Scientist: The target is the stress-response A/B barrel domain-containing protein from Thalassospira: MIRHIVLVQVPYHADLAERDNVFALLKEIALKTPGMVAFSGGRNLEKDGLHQGFTHAFTIDFIDIAAKNDYLSSLDQNNTGNRLVKLAEGGLGGILVMNMEVDPAGPAESAEPTGAERPRKLQASWG

The starting binder is this nanobody: QVQLQESGGGLVQAGGSLRLSCAASGNIEALRKLGWYRQAPGKEREFVAAIVIDGGTAYADSVKGRFTISRDNAKNTVYLQMNSLKPEDTAVYYCASLLYFYWGQGTQVTVSS

In silico complex, binder last:
Amino acid sequence: MIRHIVLVQVPYHADLAERDNVFALLKEIALKTPGMVAFSGGRNLEKDGLHQGFTHAFTIDFIDIAAKNDYLSSLDQNNTGNRLVKLAEGGLGGILVMNMEVDPAGPAESAEPTGAERPRKLQASWG
Amino acid sequence: QVQLQESGGGLVQAGGSLRLSCAASGNIEALRKLGWYRQAPGKEREFVAAIVIDGGTAYADSVKGRFTISRDNAKNTVYLQMNSLKPEDTAVYYCASLLYFYWGQGTQVTVSS
Repeated sequence: MIRHIVLVQVPYHADLAERDNVFALLKEIALKTPGMVAFSGGRNLEKDGLHQGFTHAFTIDFIDIAAKNDYLSSLDQNNTGNRLVKLAEGGLGGILVMNMEVDPAGPAESAEPTGAERPRKLQASWG
Repeated sequence: QVQLQESGGGLVQAGGSLRLSCAASGNIEALRKLGWYRQAPGKEREFVAAIVIDGGTAYADSVKGRFTISRDNAKNTVYLQMNSLKPEDTAVYYCASLLYFYWGQGTQVTVSS
């Protein structure tokens, strides 16, 4: 499973309605993307610490890299990625993206599948 | 494997309502995200609605406010309540498992003017 992590620096003077609309659209597009497993997001609650100016974050779990790429393609077609860049402090400089492999929640991989093949296999890595 | 069995299609007058059902069974991971697509004659299959096991939902713009997706997790059944139907909603409606791309056989919905 791929965890797509996005941190955003939203400037203090940003239009709050546009901020909320952009994050709502990011979630909506994720929900429409086949292979999207989960979406979480919110405001950074870190105070006077290691926030490096990032005010908001969201995460999206995908079954694989292909599903993540489908999501990003949908953002481009919808122009929502450009709206996020315009919202962010300094544009692309206010956005940090990380993609990592994670283990799926729950027990589903312990049994051999009927028919001997699985469409996809998640690998978790620390290195 | 996943089995998806649609029901509830039919003929209805414009402005009417239908409720589609999809009984889903098989791999529990594949049942975490279910949804509906539709295909009108001569057109590509298009997204209608999706629901994840935690209750998150999404809709195509053309059906927002008219269609409601819901699920009964105990029965692994997904529903599409279709209200204020229009002739443009005429299509074969497919239930789908959206994480691993399993499809049902489809159910015909015909909306007459």

Colleague: Every structure and binding outcome here comes from prediction, and none from measurement.

Scientist: The first trial is V52T in the binder's CDR2, numbering sequentially along each chain. How does it fare?

Colleague: It is predicted to be deleterious, so the starting design remains the running best. V52 only grazes the target's L31, M36 and V37, and with threonine the binder cannot be placed reliably. The two side chains are similar in shape, but threonine trades a methyl for a hydroxyl, which may be unwelcome beside three hydrophobic residues.

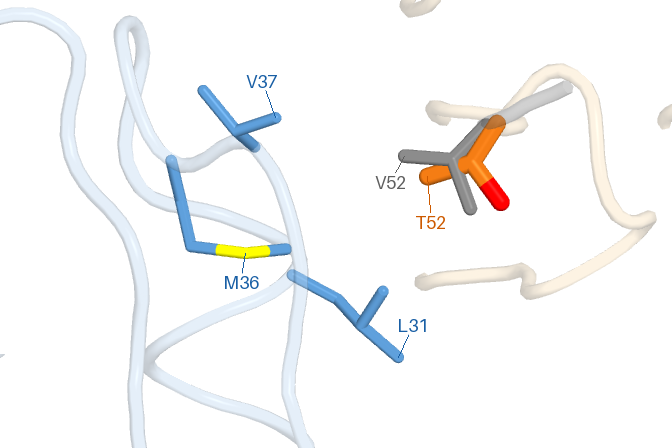
V52T overlaid on the earlier pose, with the old side chain in gray, the new one in orange and target L31, M36 and V37 in blue. Throughout, dashed lines are the polar contacts of just the one model drawn; the text counts only contacts that most of the models share.

Scientist: What about G56D, in the same loop?

Colleague: That mutation is predicted to be beneficial and joins the running best. Glycine hardly reaches the target's L31. Aspartate rests against it and forms a salt bridge with the target's K27, one turn away on the same helix. The gain plausibly comes from having a side chain that can engage both.

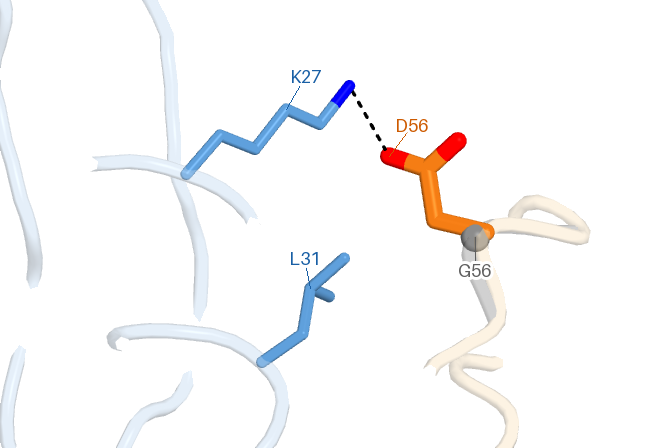
G56D beside target K27 and L31, with the old binder overlaid on the new pose.

Scientist: What does F101R do in CDR3?

Colleague: It is predicted to be strongly beneficial, and it is carried forward. F101 lies against P34 in a target loop, whereas arginine makes no lasting contact with the target. The binder's L98 now packs against P34 instead. Replacing the aromatic ring with a charged group that is comfortable in water may let CDR3 settle better, but the contacts don't account for so large a gain.

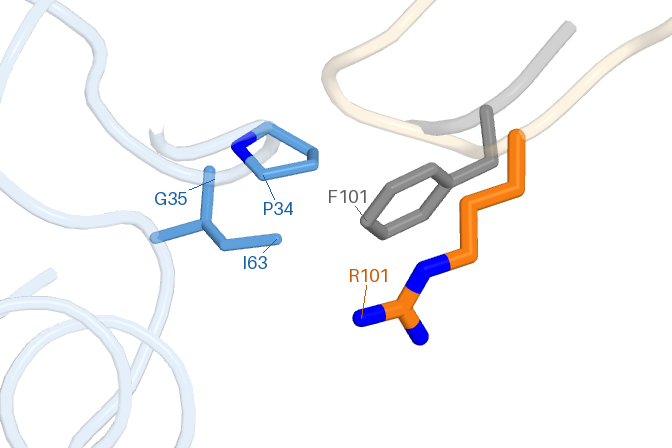
F101R with target P34, G35 and I63.

Scientist: Back in CDR2, how does D56T compare with the running best?

Colleague: The prediction is strongly deleterious, so D56 stays. Where aspartate pairs with the target's K27 and leans on L31, the threonine variant has no dependable binding arrangement. Threonine is uncharged and branches close to the backbone, so it may fit poorly here while failing to reach the lysine.

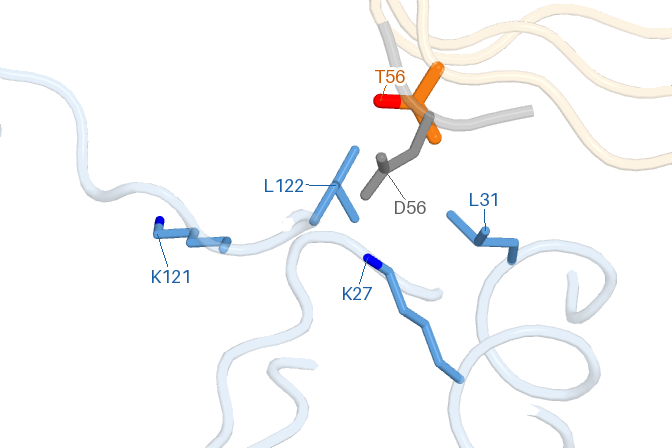
D56T with target K27, L31, K121 and L122.

Scientist: And K33I, in the binder's CDR1?

Colleague: This too is predicted to be strongly deleterious, and it is dropped. The binder's K33 hydrogen-bonds to the backbone of the target's L31, T33 and M36, where the helix gives way to a loop. Exposed carbonyls at the end of a helix suit a lysine's positive tip. Isoleucine's side chain cannot donate those bonds, which probably explains why no reliable complex emerges.

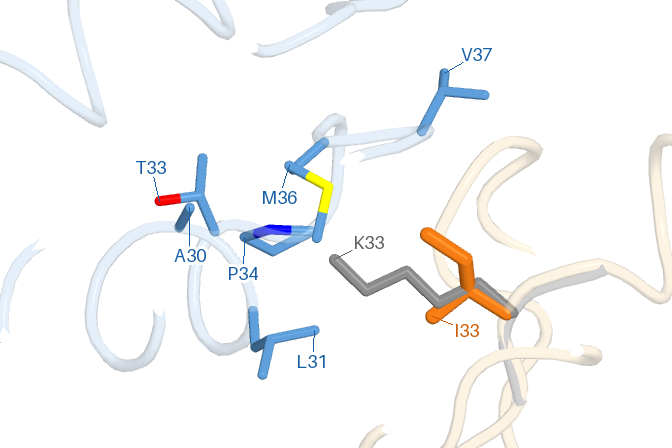
K33I overlaid on the earlier pose, near target L31, T33, P34 and M36.

Scientist: What happens with V52Y in CDR2?

Colleague: Tyrosine is predicted to be strongly deleterious there, so valine is kept. Valine lightly brushes the target's L31 and V37 in the running best, while the tyrosine variant has no trustworthy placement. The ring may simply be too large. Together with V52T, this suggests a preference for something both compact and nonpolar.

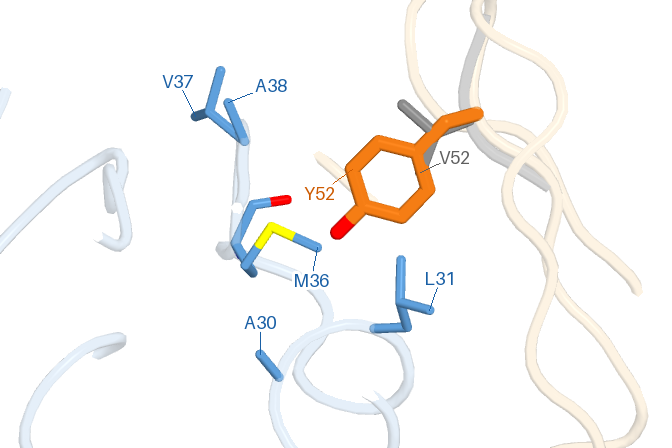
V52Y overlaid on the earlier pose, near target L31, M36 and V37.

Scientist: How does the trial of K33W in CDR1 turn out?

Colleague: It is predicted to be strongly deleterious, leaving the running best unchanged. The lysine that bonds to the target backbone at L31, T33 and M36 is gone, and the binder's position again becomes uncertain. Tryptophan has a hydrogen-bond donor, but it is fixed in a bulky, uncharged ring. Both replacements point to a need for lysine's slender reach and charged tip.

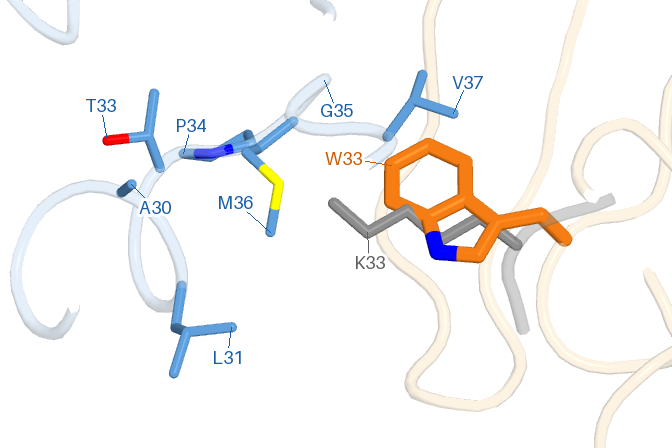
K33W with target A30, L31 and the stretch from T33 to V37.

Scientist: What about D56G, which restores the starting residue in CDR2?

Colleague: The reversal is predicted to be deleterious and isn't kept. It removes the salt bridge to the target's K27 and reduces the packing against L31 to a faint touch. So aspartate's advantage over glycine holds with the binder's R101 in place.

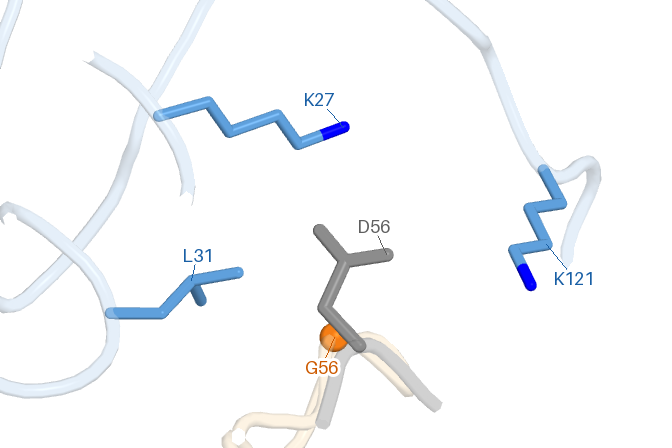
D56G with target K27, L31 and K121.

Scientist: And D56Q at that position?

Colleague: That one is predicted to be neutral, and the running best retains aspartate. Glutamine still sits against the target's L31 and replaces the salt bridge to K27 with a hydrogen bond. A negative charge therefore seems dispensable, provided the side chain fits against the leucine and offers the lysine a well-placed polar partner.

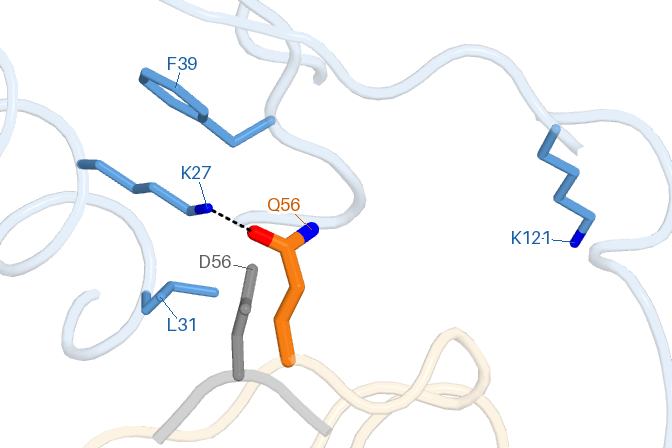
D56Q with target K27, L31, F39 and K121.

Scientist: Further along CDR2, what comes of Y59F?

Colleague: The predicted effect is neutral again, so Y59 remains. Both residues hydrogen-bond to the target's K32 through their own backbone. Removing the ring's hydroxyl leaves that bond intact, which is likely why the mutation matters so little.

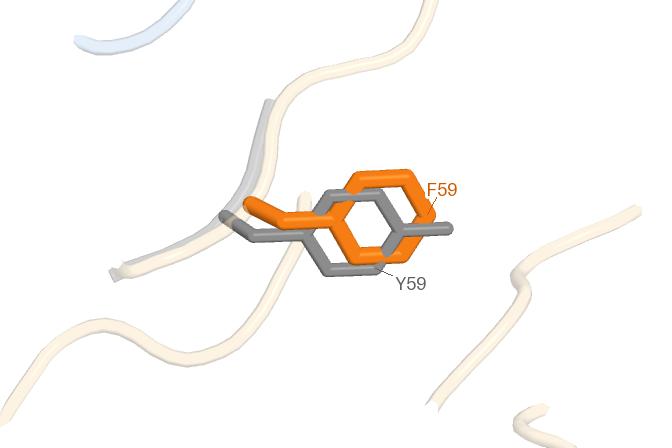
Y59F on the binder, with no target residue near enough to be drawn.

Scientist: How about T57A, also in CDR2?

Colleague: It is predicted to be beneficial and becomes part of the running best. Threonine and alanine both just skim the target's L31, and the differences appear at other binder positions. V52 now packs against the target's L31, D56 against K27 and A58 against K32. A smaller residue at 57 may allow the whole loop to lie closer to the helix.

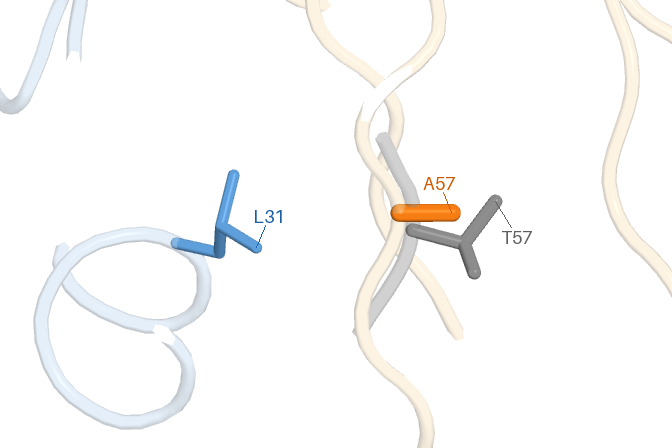
T57A beside target L31.

Scientist: Turning to CDR3, what is the outcome of L98Y?

Colleague: It is predicted to be strongly deleterious and is set aside. Leucine rests on the target's P34, but tyrosine meets I63 instead, and the binder's neighboring L99 loses its packing with the target's V37. The larger ring seems to find a new partner at the cost of how well CDR3 fits overall.

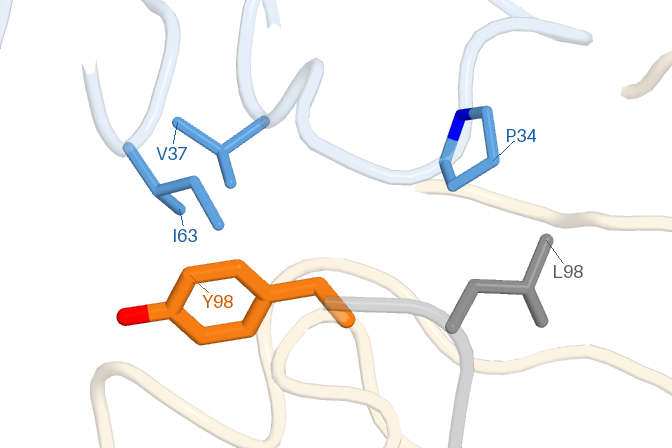
L98Y with target P34, V37 and I63.

Scientist: What does D56E do in CDR2?

Colleague: Glutamate is predicted to be deleterious, so aspartate holds its place. Both pack against the target's K27 and L31, and both form the salt bridge with K27, so the contacts don't explain the difference. Extra length alone is a doubtful answer, because the equally long glutamine is neutral, although that trial precedes T57A.

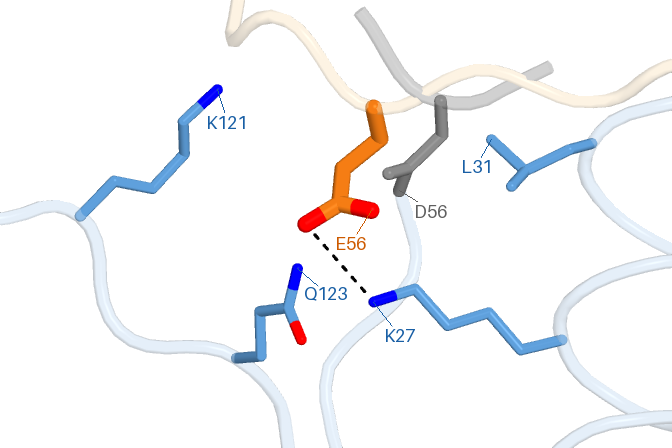
D56E with target K27, L31, K121 and Q123.

Scientist: And L98A in CDR3?

Colleague: This mutation is predicted to be beneficial, giving a new running best. Alanine gives up leucine's packing on the target's P34 and only brushes P34 through V37, along with I63. The binder shifts, bringing its E29 against the target's P104, its V52 against M36 and its Y100 against P34.

There are losses too: the binder's K33 no longer bonds to the target's M36 backbone, and its L99 stops packing against G35 and V37. Given the tyrosine result, I infer that less bulk at 98 permits a better seating, worth more than the contacts given up.

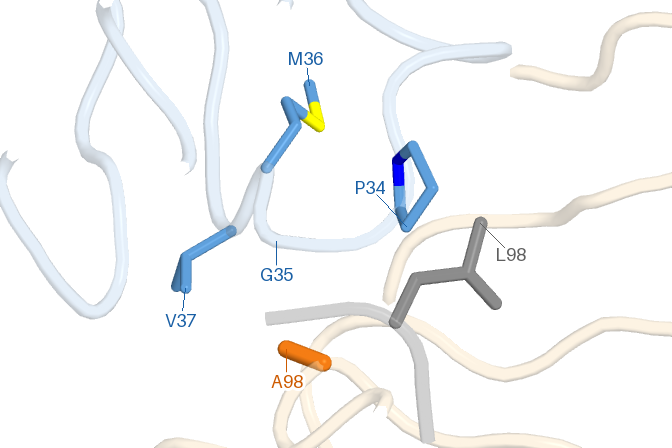
L98A with target P34, G35, M36 and V37, the old binder overlaid on the new pose.

Scientist: Next door in CDR3, how does S97G fare?

Colleague: It is predicted to be deleterious, and serine stays. Either residue makes only glancing contact with the target's P34, so the interface offers no clear cause. Glycine might make the base of CDR3 too flexible, but that is conjecture.

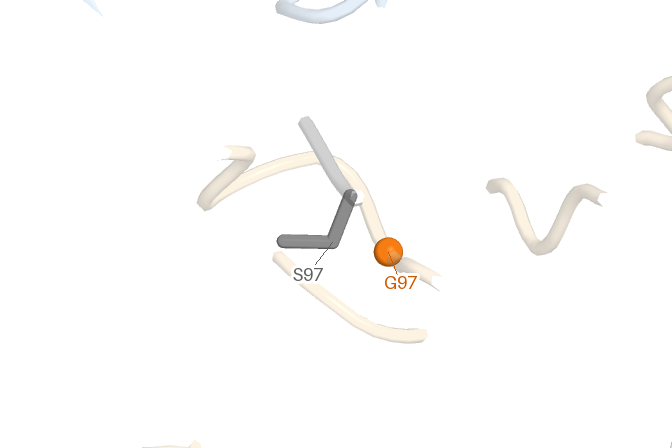
S97G on the binder, with no target residue close enough to show.

Scientist: What about R101G, in the same loop?

Colleague: A strongly deleterious effect is predicted, so R101 is retained. Neither residue has a stable contact with the target, yet the binder moves. Its E29 leaves the target's P104, and its Y100 leaves P34 and G35. In exchange, its K33 regains the bond to the M36 backbone, its L99 returns to G35, and its framework D61 forms a salt bridge with the target's K32.

Those gains evidently don't compensate. Arginine may help indirectly, supporting a CDR3 arrangement that neither phenylalanine nor glycine favors.

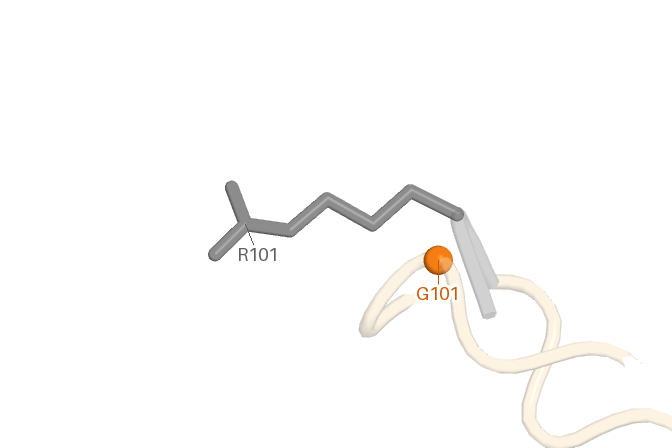
R101G with the old binder overlaid on the new pose and no target residue near enough to be drawn.

Scientist: And what is the result of S97P in CDR3?

Colleague: Proline is predicted to be strongly deleterious and is not adopted. Serine's light touch on the target's P34 disappears, and the binder's Y100 comes off G35, although its K33 recovers the bond to the target's M36 backbone. Proline restricts the backbone and glycine loosens it, so both may disturb a loop shape that serine supports.

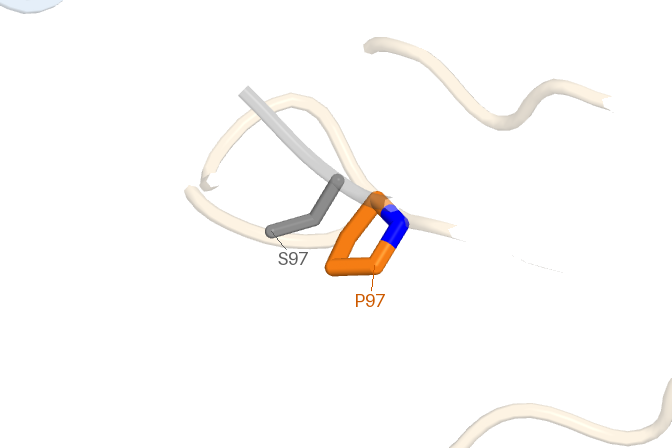
S97P on the binder, with no target residue within drawing distance.

Scientist: Which design is best overall?

Colleague: It is the one carrying G56D, T57A, L98A and F101R: QVQLQESGGGLVQAGGSLRLSCAASGNIEALRKLGWYRQAPGKEREFVAAIVIDGDAAYADSVKGRFTISRDNAKNTVYLQMNSLKPEDTAVYYCASALYRYWGQGTQVTVSS

Together these mutations are predicted to be strongly beneficial relative to the start, and the interface is modelled with confidence.

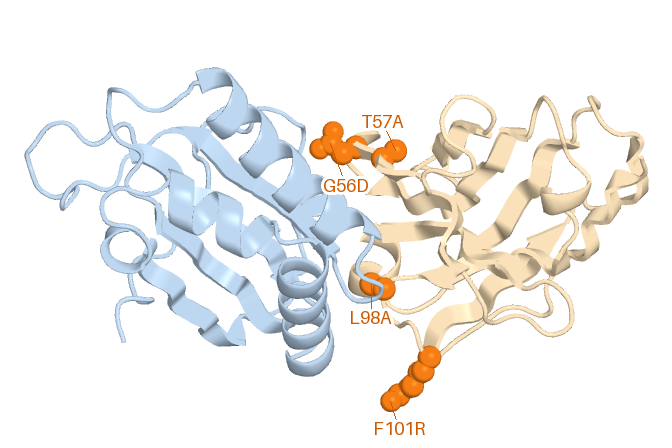
The whole final complex, with the target in pale blue, the binder in pale orange and the side chains that differ from the start as orange spheres.

Scientist: So what does this target want from a binder?

Colleague: The predictions favor a binder that covers the target's helix from K27 to K32 and the loop after it. Lysine at binder position 33 appears central, bonding to the target backbone at L31 and T33 and lying against M36. In CDR2, they favor compact, nonpolar V52 and A58 around the target's L31, with a small alanine at 57. Position 56 does best with aspartate facing the target's K27, and glutamine is comparable where tried. Position 59 binds through its backbone and accepts tyrosine or phenylalanine.

In CDR3, the favored combination is serine at 97, alanine at 98 and arginine at 101. These make little direct contact but seem to position Y100 on the target's P34 and G35, and L99 on I63. The binder's E29 also meets the target's P104 and A105, its R32 meets V37, its F47 meets K32, and its K64 pairs with E28, though no trial tests those positions. Also untested are the like charges that remain close: binder D61 by target E28, and binder K64 by target K32.

The predictions argue against hydrophobic replacements for the binder's K33, a polar or bulky residue at 52, and glycine, threonine or glutamate at 56. In CDR3, they disfavor glycine or proline at 97, a large ring at 98, and phenylalanine or glycine at 101.